Scientist: The site on sarcosine oxidase subunit gamma, from an unclassified Mesorhizobium, mixes greasy side chains with charges and polar backbone. A binder has to displace water there while compensating the polar groups it buries.

The target sequence is: MVEPVLSKDFNLWASDCPIIQIEGWDGTLARFETSVSQALDARLPASVGETVRHAGALIVRIAPCRLWLIVETGAEPPAIAIDPELGCSVLLGEGRVRFRMEGARLQDTLSACMPVDWSSAASAPGRAVQTSIHHVPALYLRTGESSCDLIVPRSFAISLADWIAAAR

The starting minibinder is: GKKVRVYRNGELIKELDGVMSRAEVEKLAQEVYEEIYEETDEDVFDIIDIEYEDKNGNKKTKQFLVIRLADN

In silico complex, binder last:
Amino acid sequence: MVEPVLSKDFNLWASDCPIIQIEGWDGTLARFETSVSQALDARLPASVGETVRHAGALIVRIAPCRLWLIVETGAEPPAIAIDPELGCSVLLGEGRVRFRMEGARLQDTLSACMPVDWSSAASAPGRAVQTSIHHVPALYLRTGESSCDLIVPRSFAISLADWIAAAR
Amino acid sequence: GKKVRVYRNGELIKELDGVMSRAEVEKLAQEVYEEIYEETDEDVFDIIDIEYEDKNGNKKTKQFLVIRLADN
């Protein structure tokens, strides 16, 4: 499949976003991390905001003891079992929508809507930022020089799309 | 037989035979939005609904939003 040709336009595509939240207990975090890393056969993000892409999912550290597995389009959520002595996992289900956005006007459009410093290393490609847009909580995923995703609660998806379109 | 139906802003635009998984519906939606972007360079604000039966027999509808803000 050939990716859409990027123009002067701003393109937005929204879809369901399955997420598995993996939480580790504070007193046994090192064992939790070893267990999860082995179960996923992947290195875990070391710090909040770091991401690691592996096997159809993006692994994001949301908080010191909390990871999100964000399932890529067309993939299935991985099955992962967490020893209940070390932590837990929960499928967040259909509660989130991913807005995939790209275009030369993306930075200008989003700067009108949310407090994201496009030039900051914390928001560089491959980084995740927990933020808000018009008081709606959002996970911002910088995916490229002129591309990003926003993950938001489903109940706000249409309103948010309208706000983004109006900000132009 | 079982059908997969794709609606664009409430109008049926595509009908396929069979059942689909969630992942297959997502790939179908991606094909649809790529076609929409290719047919015009103008603004797009479309709602895509896909009605389908999954492989467990559950009838579902998934909604996708396709937007282009053209630079004119």

How are mutations in the binder judged?

Colleague: Every structure and effect here comes from a computed assessment of the interface, with nothing measured. Each step is compared with the reference, the best design so far. Initially that is the starting binder, which has no reliably predicted position on the target.

Scientist: What does Q63N do, in the binder's fourth strand?

Colleague: It is predicted to be neutral and is not kept. The amide side chain shortens by one carbon, but neither version docks convincingly, so there are no contacts to compare.

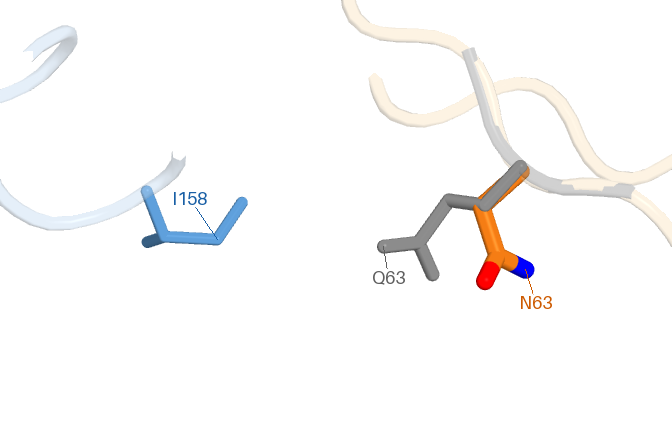
Q63N is shown near target I158, with the old side chain gray, the new one orange and the target blue. The close-ups each come from a single predicted structure, whose polar contacts are dashed; the description keeps to bonds found in a majority of the models.

Scientist: And A23S in the first helix, with A70Y in the loop after the fourth strand?

Colleague: The pair underperforms in silico and is dropped. It adds a small hydroxyl side chain and a large aromatic one, but without a dependable pose before or after, the cause is unclear.

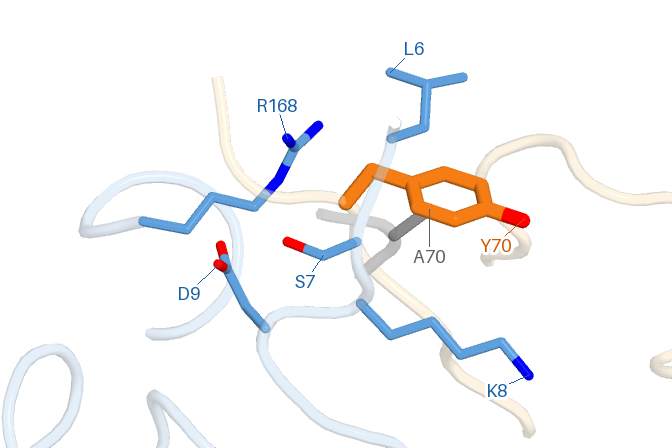
A70Y is shown with target L6, S7, K8, D9 and R168.

Scientist: What about L65I and I67M, both in the fourth strand?

Colleague: This design is predicted to bind more tightly and becomes the reference. A defined pose appears, with backbone hydrogen bonds from binder I65 to target A14 and from binder M67 to target L12, pairing a strand from each protein. I65 rests against target A14, A157, I158 and A161, and M67 against target L12, A161 and A165.

Both side chains thus span a hydrophobic surface between the target's strand and helix. Isoleucine's branching favors strands and methionine is flexible, which may improve the fit, though this step cannot separate their contributions.

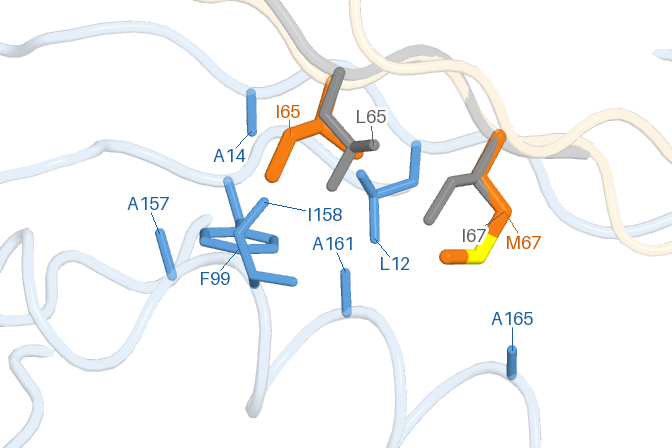
L65I and I67M are shown among target L12, A14, F99, A157, I158, A161 and A165.

Scientist: How does E26R in the first helix fare with L69D in the fourth strand?

Colleague: They are predicted to be severely damaging, and the pose becomes uncertain. Binder E26 touched target T73 and hydrogen bonded to the backbone of target G74, though it lay near the like charge of target D16. Binder L69 paired its backbone with target F10 and leaned on target F10, A165 and R168. Aspartate is costly to bury and poor in strands, making L69D plausible as the cause, but E26R may contribute.

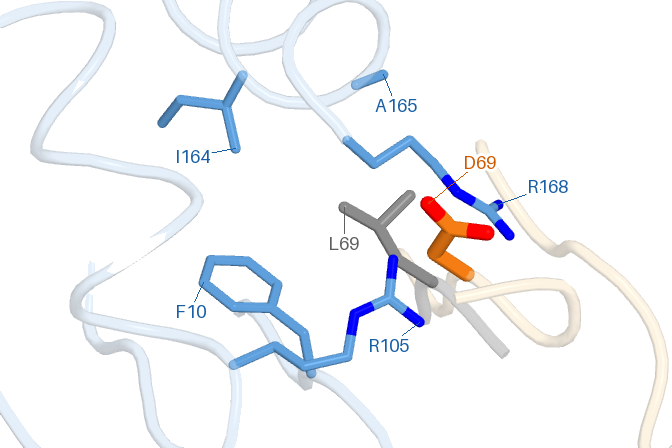
L69D is overlaid on the earlier design's pose, near target F10, R105, I164, A165 and R168.

Scientist: What happens with I65V alone?

Colleague: Binding is predicted to be far weaker, so I65 stays. Valine keeps the branching and lacks just one carbon, yet the binder no longer settles into a trustworthy position. Isoleucine's extra reach probably helps fill the space between target A14 and the helix residues A157, I158 and A161.

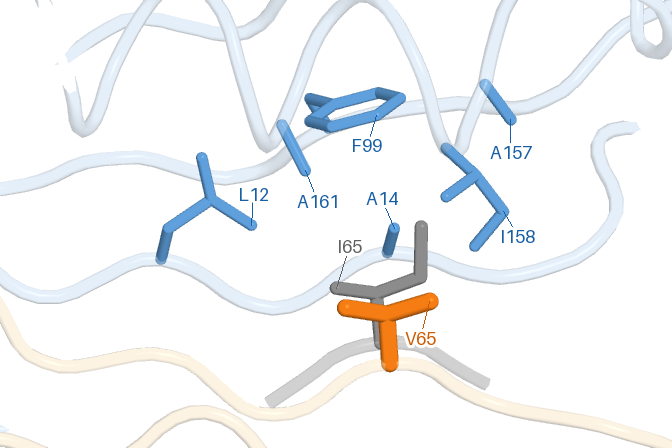
I65V is shown with target L12, A14, F99, A157, I158 and A161.

Scientist: And Y37L, in the first helix?

Colleague: It is predicted to be tolerated, leaving the reference unchanged. Tyrosine touched target N11, whereas leucine finds no lasting partner. Binder K62 loses its salt bridge to target D16 and binder I65 its contact with target A157, while binder E26 gains one with target G74. The lost contacts appear dispensable here.

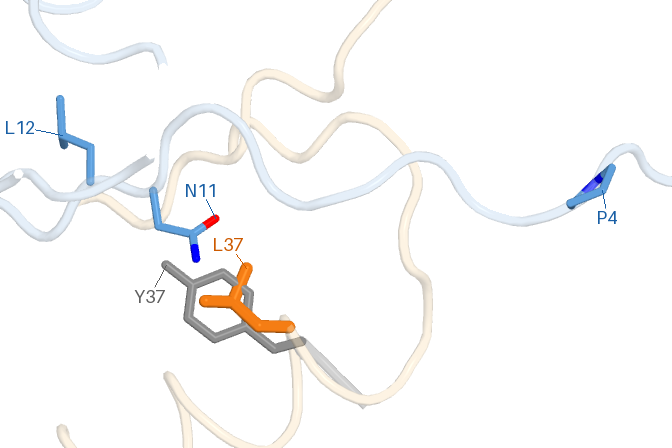
Y37L is shown beside target P4, N11 and L12.

Scientist: What comes of combining I65Y with A70R?

Colleague: The combination underperforms badly in silico and is discarded. No reliable pose remains to support the packing at binder position 65, or the hydrogen bond from binder A70's backbone to target R168. Tyrosine may be too bulky, and arginine might repel R168, but this step does not distinguish those explanations.

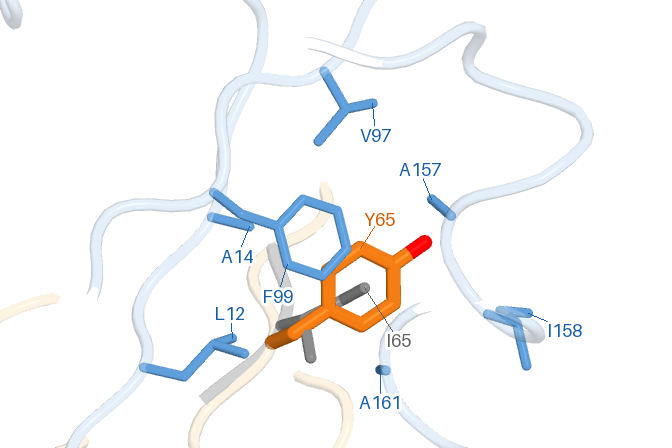
I65Y is shown among target L12, A14, V97, F99, A157, I158 and A161.

Scientist: What does Y33W do in the first helix?

Colleague: It is predicted to be beneficial and joins the reference. Tyrosine contacted target P4 and W13, while tryptophan contacts only W13. The broader ring may cover that aromatic side chain more effectively, which would make the quality of one contact worth more than having several partners.

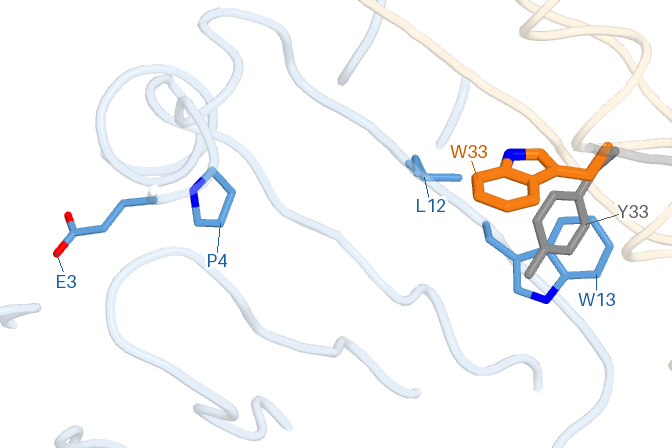
Y33W is shown with target E3, P4, L12 and W13.

Scientist: On that background, how about I65V with R68E, also in the fourth strand?

Colleague: Together they are predicted to be strongly deleterious, and the docking turns unreliable. Valine shortens a side chain that touched target L12, A14, A157, I158 and A161. Glutamate reverses the charge that let binder R68 form a salt bridge with target D9. Since I65V alone undid the earlier pose, R68E cannot be assigned a cost of its own.

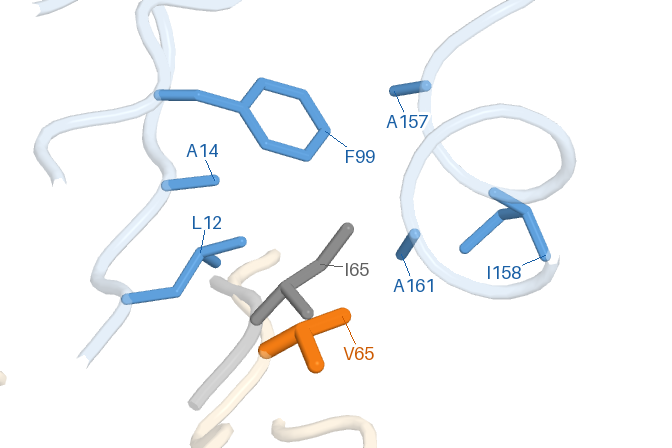
I65V is superimposed on the earlier design's pose, among target L12, A14, F99, A157, I158 and A161.

Scientist: And A70K, in the loop?

Colleague: It outperforms the reference in silico and is carried forward. Where alanine offered a backbone hydrogen bond to target R168, lysine lies against target D9 and forms a salt bridge with it. Binder M67 also gains contact with target F10. These gains seem to outweigh losing binder Y37's contact with target N11 and binder D43's salt bridge to target R168.

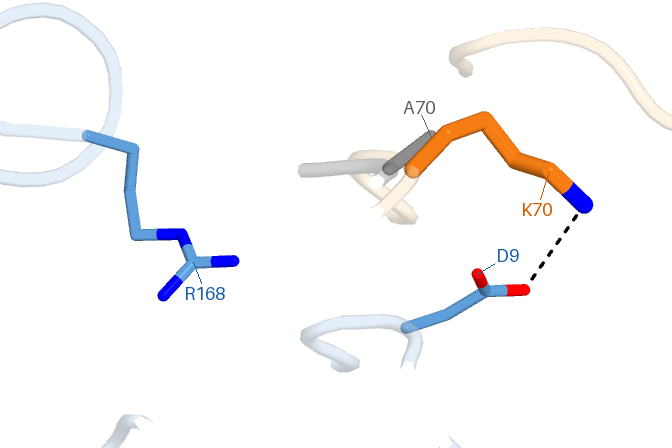
A70K is shown with target D9 and R168.

Scientist: What is the effect of E38A, in the first helix?

Colleague: The prediction is neutral, and E38 is retained. Neither side chain consistently reaches the target. A salt bridge appears between binder D71 and target R168, without a clear overall benefit.

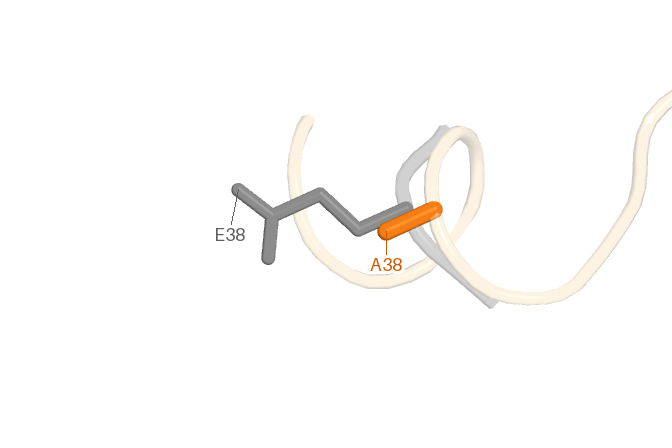
E38A is shown with no target residue close enough to draw.

Scientist: How does R68K compare?

Colleague: It performs about level with the reference in silico and is not adopted. Arginine lay against target D9, while lysine only grazes target D9, F10 and N11. That packing seems to matter little, at least while the positive charge is preserved.

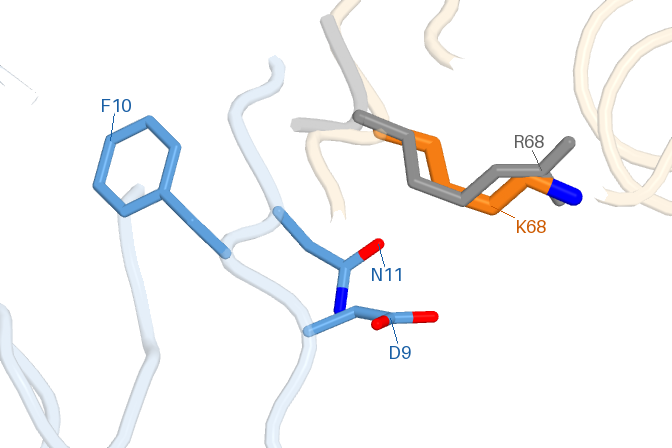
R68K is shown beside target D9, F10 and N11.

Scientist: What about I65Y by itself?

Colleague: It is predicted to be highly damaging, with no credible pose. Isoleucine nestled among target L12, A14, A157, I158 and A161, where a large ring with a polar tip probably cannot fit. Taken with valine, this suggests a space selective for both size and shape.

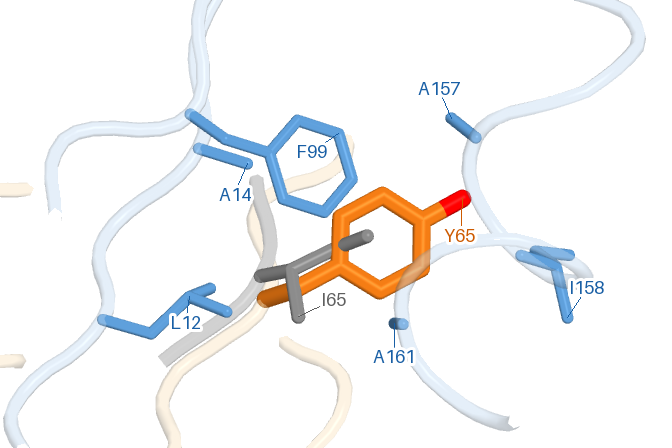
I65Y is shown with target L12, A14, F99, A157, I158 and A161.

Scientist: And the step combining E26H and M67E?

Colleague: That design is predicted to bind much more weakly and cannot be placed with confidence. Binder E26 touched target G74, while binder M67 covered target F10, L12, A161 and A165. Putting a carboxylate on that nonpolar surface is a likely penalty, although histidine's share is unknown.

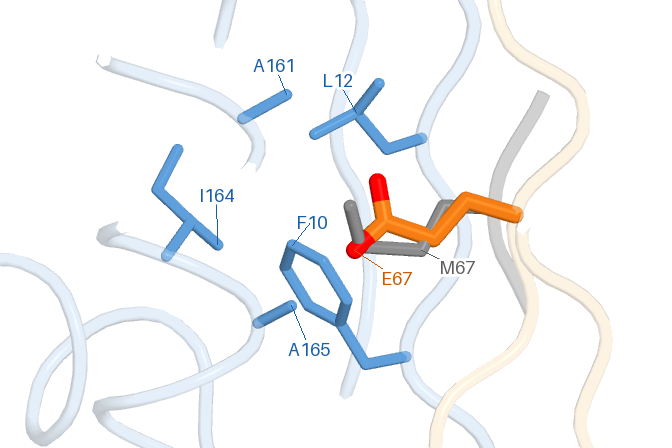
M67E is overlaid on the earlier design's pose, near target F10, L12, A161, I164 and A165.

Scientist: What does L69F do?

Colleague: Phenylalanine is predicted to be tolerated, though the reference keeps leucine. Both make the backbone hydrogen bond with target F10 and sit against target F10, A165 and R168. This position apparently has room for a larger hydrophobic group without rewarding it.

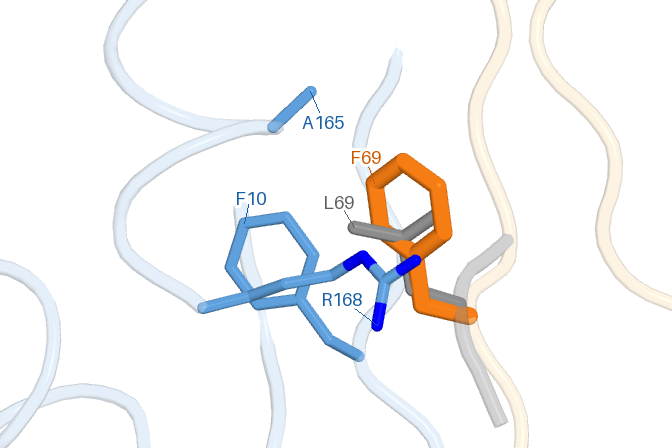
L69F is shown with target F10, A165 and R168.

Scientist: And F64A, in the same strand?

Colleague: It is predicted to be deleterious. Phenylalanine lay across target W13 and S15, which alanine scarcely reaches. Binder Y37 regains contact with target N11, but that apparently cannot replace the ring's coverage, so F64 stays.

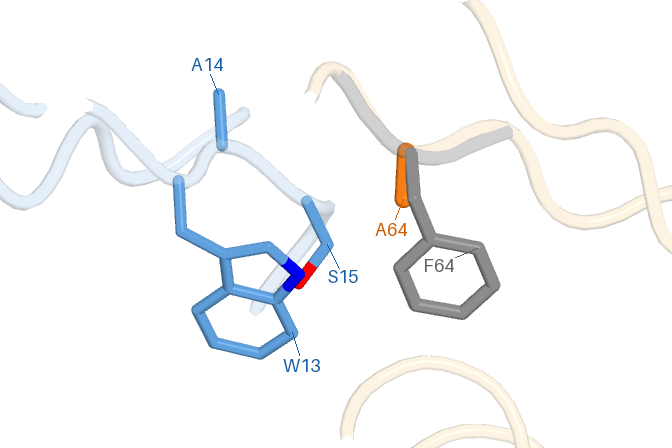
F64A is shown beside target W13, A14 and S15.

Scientist: What if E26A accompanies L69F?

Colleague: The pair underperforms by a wide margin in silico. Binder F69 keeps leucine's contacts, but A26 only brushes target T73 and G74. Binder R22 shifts its packing from target P18 to G74, and binder M67 loses target F10. Because L69F alone was neutral, suspicion falls on shortening E26, either by itself or in this combination.

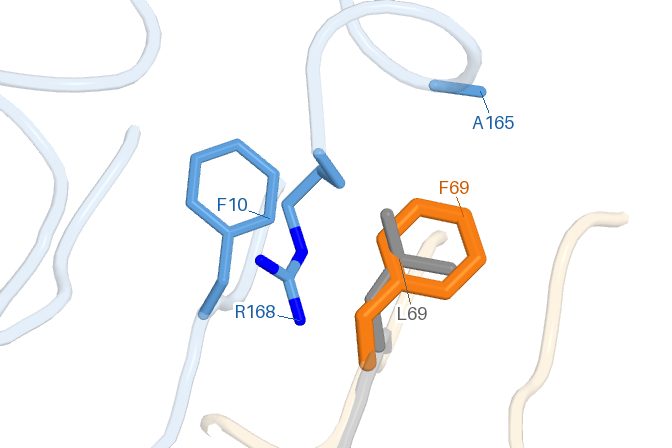
L69F is shown near target F10, A165 and R168.

Scientist: How does F64L do with the loop mutation D71Q?

Colleague: Much weaker binding is predicted, and neither is kept. Leucine still touches target W13 but loses S15. Glutamine gives up the salt bridge to target R105, though it contacts target K8, F10 and R105 and hydrogen bonds to target T109. Elsewhere, binder D43 regains its bridge to target R168, and binder R22 leaves target P18. The lost ring, the lost charge pair or both could be responsible.

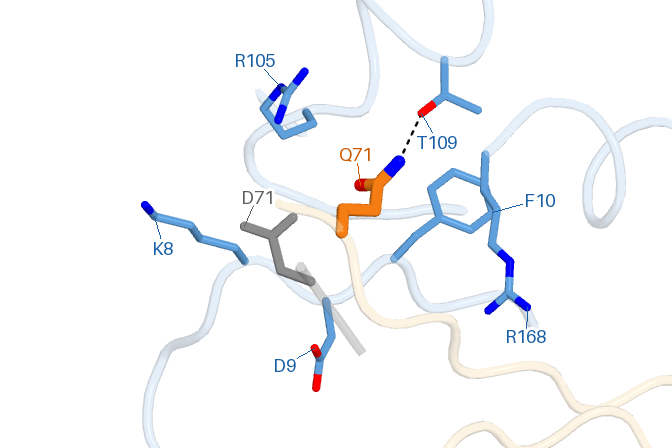
D71Q is shown among target K8, D9, F10, R105, T109 and R168.

Scientist: What about E39K in the first helix with V66G in the fourth strand?

Colleague: They are predicted to be advantageous, and both enter the reference. Position 39 has no persistent target contact either way, and glycine largely gives up valine's contact with target W13. However, binder I48 now reaches W13, and binder Y37 meets target N11. Removing valine may let its neighbors close in, but neither mutation is tested alone.

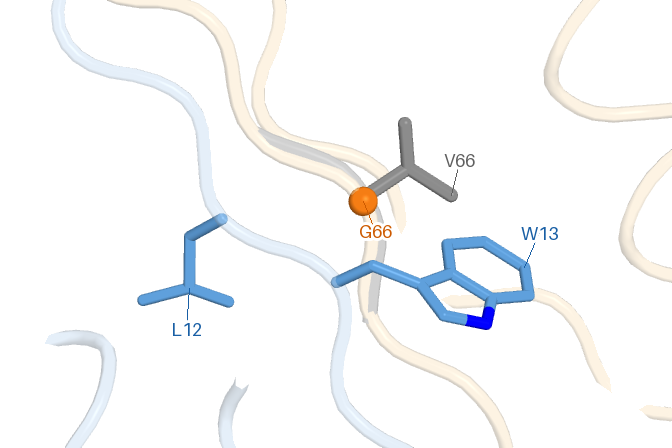
V66G is shown with target L12 and W13.

Scientist: Which design is best overall?

Colleague: The one carrying Y33W, E39K, L65I, V66G, I67M and A70K. It far outperforms the start in silico and has a confidently predicted interface.

Its sequence is: GKKVRVYRNGELIKELDGVMSRAEVEKLAQEVWEEIYEKTDEDVFDIIDIEYEDKNGNKKTKQFIGMRLKDN

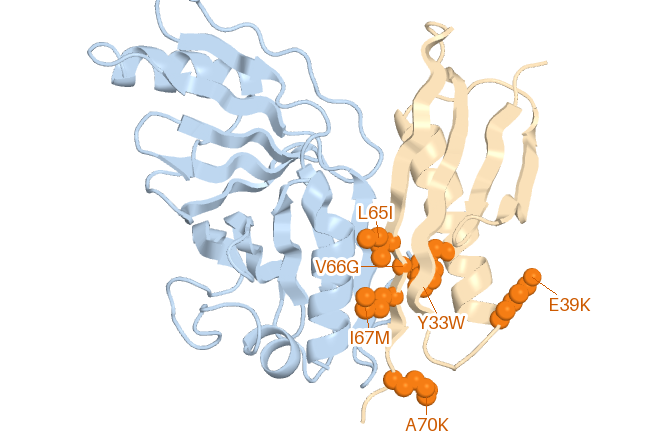
The whole final complex is shown with the target pale blue, the binder pale orange and side chains that differ from the start as orange spheres.

Scientist: So what does this target want from a binder?

Colleague: The predictions favor a strand whose positions 65, 67 and 69 pair with the backbone of target A14, L12 and F10, while laying hydrophobic side chains against the target's helix. They prefer isoleucine at 65, alongside methionine at 67 and leucine or phenylalanine at 69. They also favor aromatic cover for target W13, from binder W33 and F64.

At the edges, they support keeping binder E26 by target G74 and, less certainly, binder D71 by target R105. Lysine is favored at 70, although its bridge to target D9 is not among the final design's contacts. They argue against valine or tyrosine at 65 and against stripping the ring from 64. On the evidence of paired mutations, acidic side chains at 67 and 69 are also best avoided.